Side-chain edits in a nanobody against a Holdemania helix-turn-helix protein

The target, a DNA-binding helix-turn-helix protein from Holdemania, or possibly one domain of it: MDYNQILAKRIQELCELKQISLEMLSQKARISERTLTRIVNGLYKNPGMATIFRIAYALDMTMAEFLDFPEINDYEFSEPGWEDPEL

The starting nanobody: QLQLVESGGGLVQAGGSLRLSCTASGRDQIMGWFRQGPGKEREFVASINWILDSIYYADSVKGRFTISRDNAKNTLYLQMNSLKSEDTAVYYCAKSDEYMGPDYYRTPRGFDVWGKGTRVTVSS

Predicted starting complex, target first:
Amino acid sequence: MDYNQILAKRIQELCELKQISLEMLSQKARISERTLTRIVNGLYKNPGMATIFRIAYALDMTMAEFLDFPEINDYEFSEPGWEDPEL
Amino acid sequence: QLQLVESGGGLVQAGGSLRLSCTASGRDQIMGWFRQGPGKEREFVASINWILDSIYYADSVKGRFTISRDNAKNTLYLQMNSLKSEDTAVYYCAKSDEYMGPDYYRTPRGFDVWGKGTRVTVSS
Repeated sequence: MDYNQILAKRIQELCELKQISLEMLSQKARISERTLTRIVNGLYKNPGMATIFRIAYALDMTMAEFLDFPEINDYEFSEPGWEDPEL
Repeated sequence: QLQLVESGGGLVQAGGSLRLSCTASGRDQIMGWFRQGPGKEREFVASINWILDSIYYADSVKGRFTISRDNAKNTLYLQMNSLKSEDTAVYYCAKSDEYMGPDYYRTPRGFDVWGKGTRVTVSS
């Protein structure tokens, strides 16, 4: 499961748990419904930290609470490496 | 855009069992079963969200029906046990490529591709 899918799964789980519609989440986070739908379906590549914060805040969560799940904390970015080999 | 094809319908006596199948191609996030009895609106039976690994049933079928999937065959199943005359309907398979929020997948609005249906008749 890649990074985008891990975030999408977390957001879907929280929407189900809190029973919040994507329309309401879009409005509270001030993210267009189109963009939010792409994020929650894993189709938006690498959502920025500010975007994720707005979603967490709209769910009445701190960023720490939102990120407190094993899939994101155990995720290893295998591409690219830490060093540019062209140096 | 692809049609879903249901199979497994037929005539069965009350208390009997049937297994419905629905074959789909491509990546699907959400699939479900609906049914429409004579003179009634299409009603929710069961659905599965493959990303969340969550399954939902209508109260009228809980404990009697089981939804499942064979990932290798990309096939959705509905095992129907302890059938009653009230279960007589045309059963439809449905899918959606995207999550649209809670409660969408207990109504027809949450699904964008539908099969043609398979008839199930439960006789006394």

The site comprised the target's helical residues Lys9, Gln12, Glu13, Cys15, Glu16, Leu22, Thr37, Val40 and Asn41, and a loop from Gln19 to Ser21. Both chains are numbered sequentially, without an antibody scheme. Every structure and binding effect described here was computed, not measured.

At the start, binder Asn49 hydrogen-bonded to target Gln12, Ile51 rested against Lys9, Leu52 against Gln12 and Glu13, and Glu98 against Asn41. Binder Tyr99 lay across target Gln12, Cys15, Glu16 and Leu22, with a hydrogen bond to Glu16 and a backbone hydrogen bond to Asn41. Binder Pro102 met target Cys15, Glu16, Gln19 and Ile20. Each variant was built from and compared with the best design so far, called the reference.

As a result of L52N, predicted affinity was essentially neither gained nor lost. Asparagine kept the leucine's contacts with target Gln12 and Glu13 and added a hydrogen bond to Gln12. An amide must give up water to make such a bond, which may have offset the benefit. The starting design remained the reference.

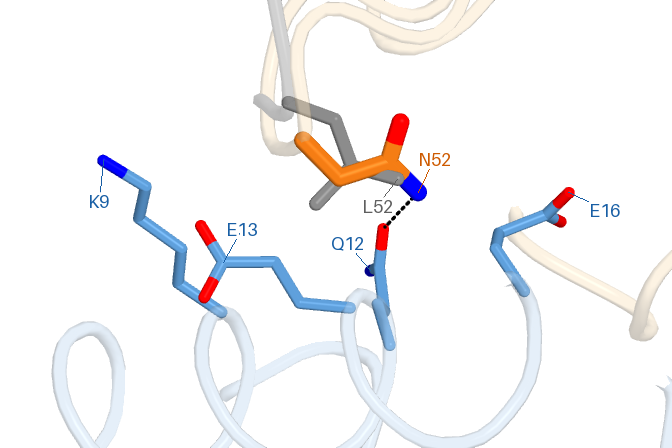
L52N, with the old side chain in gray, the new one in orange, and target Lys9, Gln12, Glu13 and Glu16 in blue. Each close-up shows one of several predicted models, with close polar atoms joined by dashes; the description keeps to bonds found in a majority of the models.

Applied to the reference, L52R was predicted to disfavor binding strongly. The variant could not be placed reliably on the target, so its contacts were unknown. Arginine might seem a natural partner for target Glu13, but it was perhaps too long for the space leucine had occupied.

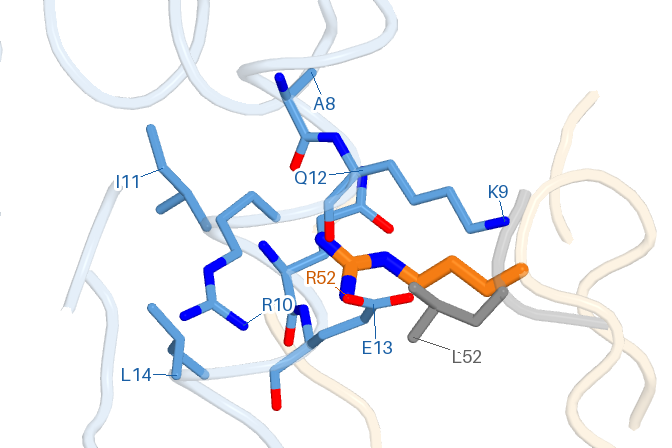
L52R, overlaid on the reference pose, beside target residues Ala8 through Leu14.

The combination E98M, Y99L and M100F brought a steep decline in computed affinity. No dependable complex emerged. The edits removed the binder's Tyr99 ring from the middle of the site and altered its neighbors facing target Asn41 and Leu22, but this variant could not apportion the loss among them.

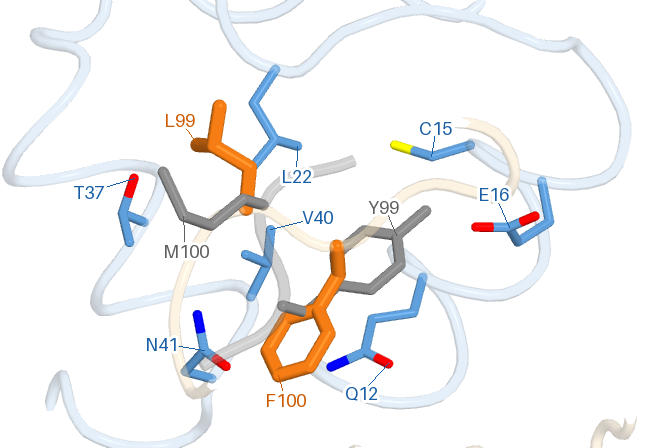
Y99L and M100F, overlaid on the reference pose, near target Gln12, Cys15, Glu16, Leu22, Thr37 and Asn41.

Modelling of Y105L indicated greatly improved binding. Binder Tyr105 had made no lasting contact, and leucine only grazed target Glu16. The larger changes lay elsewhere: binder Tyr56 settled against Glu16, and binder Arg106 formed a salt bridge with it. Removing a bulky ring may have let these residues approach the acidic side chain. This variant became the reference.

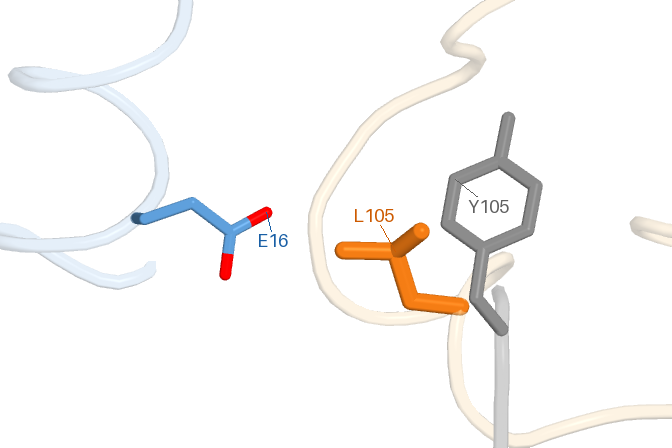
Y105L, shown with target Glu16.

For L52W, Y104F and L105I together, the predicted verdict was very unfavorable. Tryptophan lay against target Lys9 and Gln12, where leucine had met Gln12 and Glu13. Binder position 104 still had no lasting contact, and position 105 still only brushed target Glu16. The large indole was a plausible cause, though indirect effects of the other edits could not be excluded.

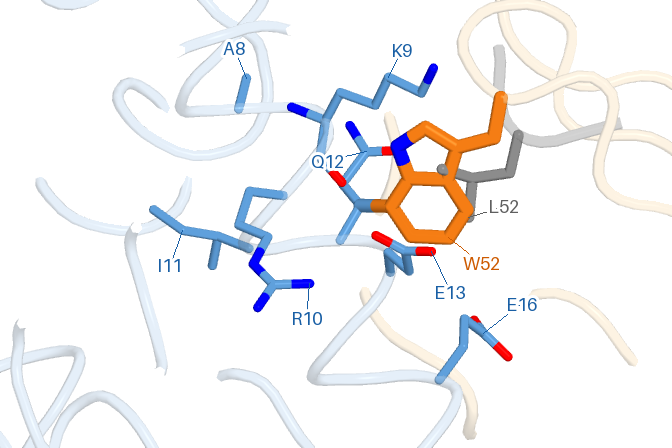
L52W beside target residues Ala8 through Glu13, and Glu16.

With M100F, expected affinity was roughly maintained. Methionine had skimmed target Leu22 and Thr37, whereas phenylalanine sat more firmly on Thr37. The closer contact brought no clear advantage, and the edit was not carried forward.

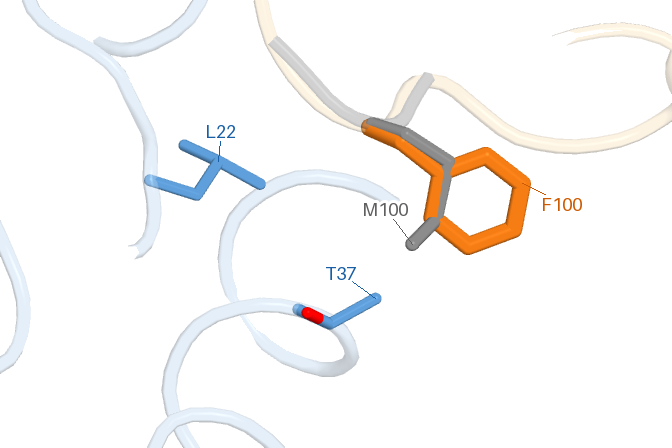
M100F with target Leu22 and Thr37.

As a result of Y99S, much of the predicted affinity was lost. Tyrosine had covered target Gln12, Cys15 and Glu16 and hydrogen-bonded to Glu16, while the serine variant had no trustworthy placement. Serine also carries a hydroxyl, but presumably could supply neither the reach nor the broad surface of the ring.

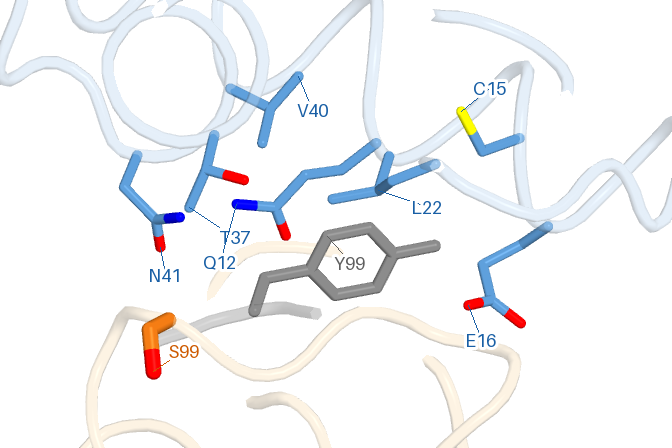
Y99S, superimposed on the reference pose, with target residues including Gln12, Cys15, Glu16 and Asn41.

Introduced into the reference, P102S disfavored binding in the model. Proline had fitted against target Cys15, Gln19 and Ile20, where the helix gave way to the loop. Serine instead touched Glu16 and made a backbone hydrogen bond to it, while binder Tyr56 lost its contact there. The new bond apparently did not repay the lost packing.

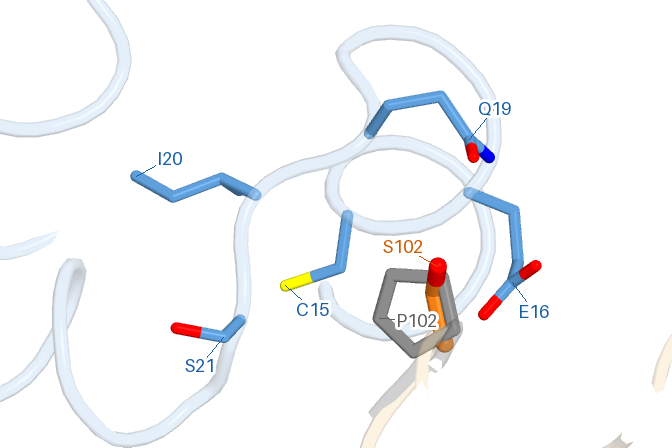
P102S with target Cys15, Glu16, Gln19, Ile20 and Ser21.

P102Q produced a decline in predicted affinity. Glutamine reached target Glu16 and Gln19 but gave up Cys15 and Ile20. Binder Leu52 gained contact with target Glu16, and binder Tyr99 with target Leu22, but Glu16 lost both the Tyr56 contact and the Arg106 salt bridge. A flexible polar side chain seemed a poor substitute for the compact ring.

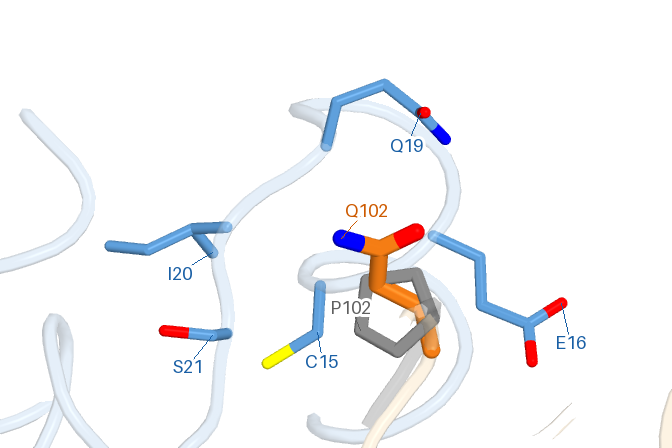
P102Q beside target Cys15, Glu16 and the loop from Gln19 to Ser21.

The calculation for L52Y showed impaired binding. Tyrosine kept contact with target Gln12 and Glu13, added Lys9, and hydrogen-bonded to the backbone of Ala8, Lys9 and Arg10. Binder Pro102 also gained contact with target Glu16. These additions did not explain the decline, although accommodating a large ring may have carried a cost.

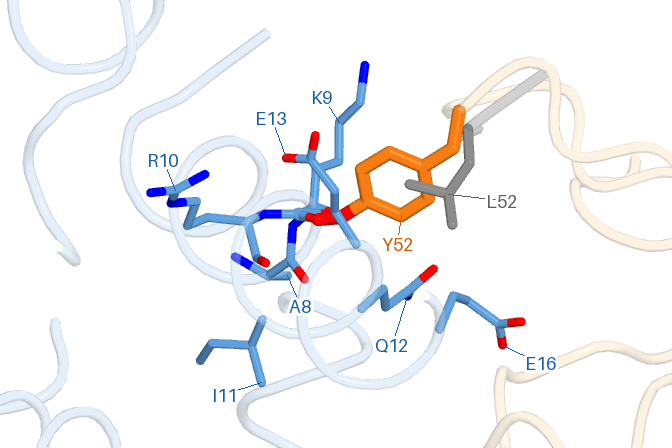
L52Y with target residues Ala8 through Glu13, and Glu16.

For Y99V, the computed binding verdict was strongly unfavorable. No reliable arrangement of the chains was found. Valine is hydrophobic but short, and probably could neither span target Gln12, Cys15 and Glu16 nor make up for tyrosine's hydrogen bond to Glu16.

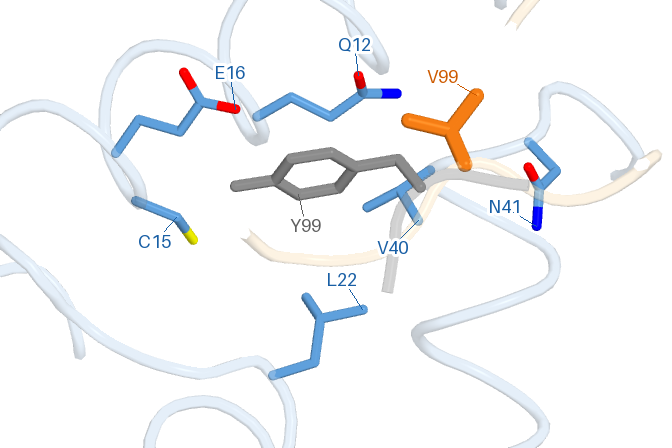
Y99V, overlaid on the reference pose, near target Gln12, Cys15, Glu16, Leu22, Val40 and Asn41.

With P102L, modelled affinity worsened. Leucine retained target Gln19 and Ile20 but exchanged Cys15 for Glu16. Around Glu16, binder Asn49 and Ser54 gained hydrogen bonds and Leu52 gained contact, while the Tyr99 hydrogen bond and Arg106 salt bridge disappeared. Hydrophobicity alone thus seemed insufficient, suggesting that proline's shape or its restraint of the backbone mattered.

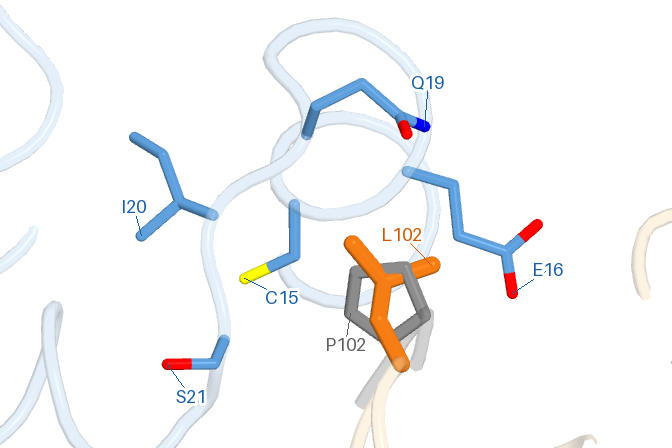
P102L with target Cys15, Glu16, Gln19, Ile20 and Ser21.

P102K resulted in a large loss of predicted affinity. The complex was too uncertain for its contacts to be read. A long, charged lysine was plausibly ill suited to the spot proline had filled beside target Cys15 and Ile20. The reference still carried only Y105L.

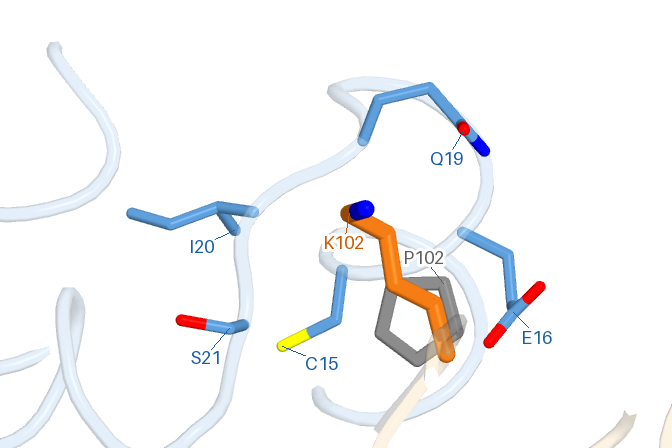
P102K near target Cys15, Glu16 and residues Gln19 through Ser21.

Applied to the reference, L52V was predicted to favor binding strongly. Although smaller than leucine, valine kept target Gln12 and Glu13 and also met Lys9. Binder Asn49 and Ser54 gained hydrogen bonds to target Glu16, and binder Tyr56 to Gln19, while the binder lost its Glu98 contact with Asn41 and its Arg106 salt bridge with Glu16. A shorter, branched side chain may have let this part of the nanobody sit closer to the helix. This variant became the reference.

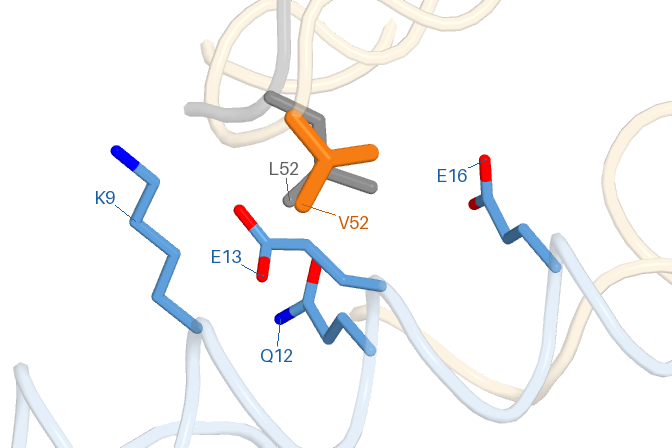
L52V with target Lys9, Gln12, Glu13 and Glu16.

Together, D28I, N49V and T107S gave an improvement in computed affinity. Binder Asn49 had hydrogen-bonded to target Gln12 and Glu16, whereas valine simply leaned on Glu16. Positions 28 and 107 made no persistent contact before or after. Binder Ile51 gained packing against target Gln12, and Ser54 against Glu16, while binder Pro102 lost contact with Glu16 and Arg106 lost a hydrogen bond to Gln19. Better packing may have outweighed the lost bonds, but no single edit could be credited. All three entered the reference.

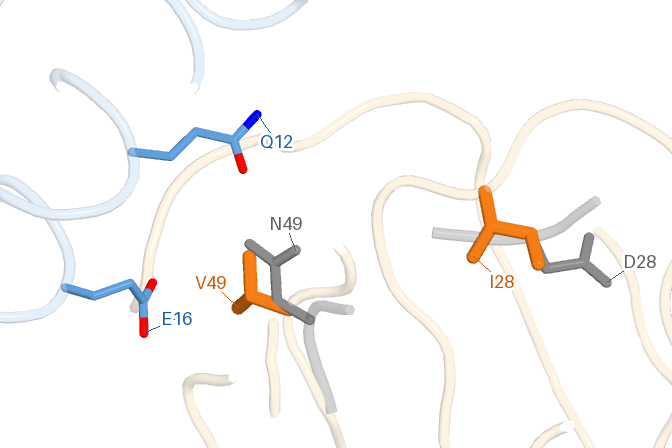
N49V and D28I, shown with target Gln12 and Glu16.

Modelling of Q29R indicated severely impaired binding. In the reference, binder Gln29 hydrogen-bonded to target Gln12; arginine bonded instead to the backbone of target Asn41. The neutral, shorter amide was likely the better match, perhaps especially now that position 49 no longer offered Gln12 a polar partner.

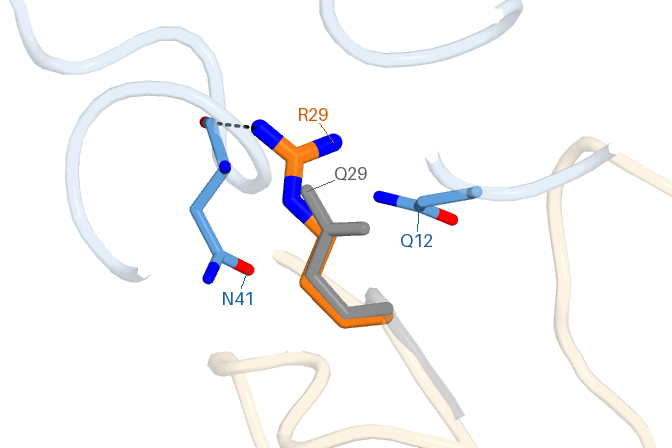
Q29R with target Gln12 and Asn41.

For I51N, the predicted binding verdict was about neutral. Isoleucine had rested on target Lys9 and Gln12, while asparagine scarcely reached Lys9. That packing therefore appeared dispensable in this setting, and the reference was unchanged.

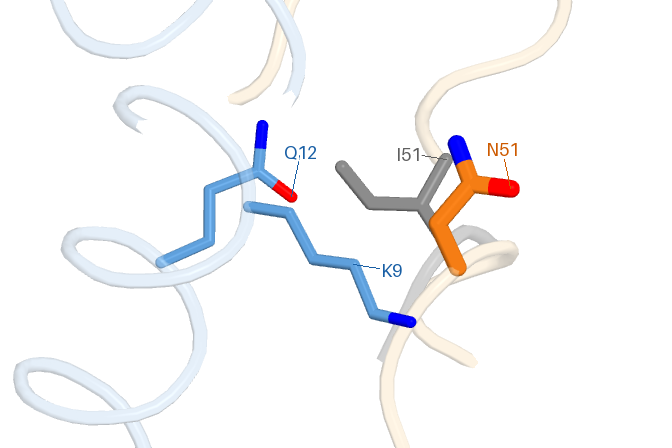
I51N with target Lys9 and Gln12.

With I51N, P102S and D103S combined, expected affinity worsened sharply. The variant had no credible placement on the target. It had replaced the binder side chains facing target Lys9 and Gln12, nestling against Cys15, Gln19 and Ile20, and brushing Ser21. Alone, I51N had been neutral and P102S harmful in an earlier reference, so losing proline probably contributed, but the part played by D103S was unresolved.

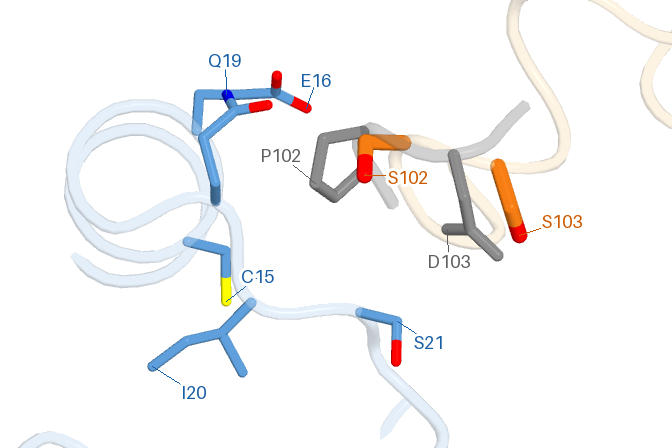
P102S and D103S, superimposed on the reference pose, with target Cys15, Glu16, Gln19, Ile20 and Ser21.

The best design overall carried D28I, N49V, L52V, Y105L and T107S. It ranked far above the start in predicted binding, and its interface was modelled with confidence.

Its sequence: QLQLVESGGGLVQAGGSLRLSCTASGRIQIMGWFRQGPGKEREFVASIVWIVDSIYYADSVKGRFTISRDNAKNTLYLQMNSLKSEDTAVYYCAKSDEYMGPDYLRSPRGFDVWGKGTRVTVSS

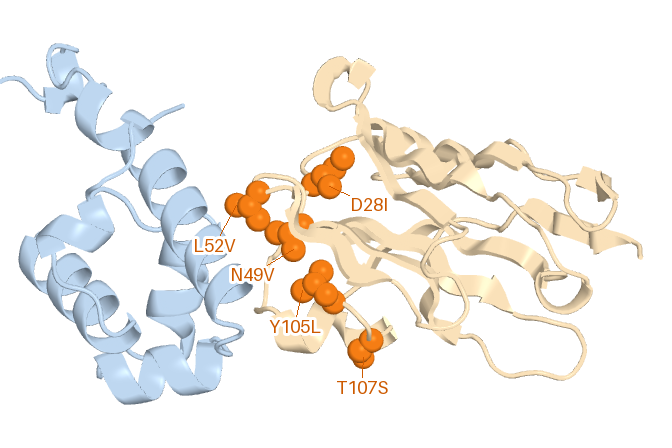
The final complex, with the target in pale blue, the binder in pale orange, and side chains that differ from the start as orange spheres.

Against this target, the predictions favored a binder built around Tyr99 and Pro102. In the best design, the tyrosine covered target Gln12, Glu16 and Val40, hydrogen-bonded to Glu16 and made a backbone hydrogen bond to Asn41, while the proline fitted against Cys15, Gln19 and Ile20. Every replacement tried at either position fared worse. Facing target Lys9, Gln12 and Glu13, binder position 52 did best with compact valine, and at position 105 leucine was much preferred to tyrosine despite little direct contact.

The favored polar partners were binder Gln29 for target Gln12, Ser54 and Tyr56 for Glu16, and Tyr56 again for Gln19, although positions 54 and 56 were never varied. Binder Val49, Ile28 and Ser107 were supported only as a group, while positions 51 and 100 each tolerated the single edit tried. The predictions argued against aromatic rings or arginine at 52, arginine at 29, short side chains at 99 and giving up the proline at 102, even where the substitute offered a new hydrogen bond.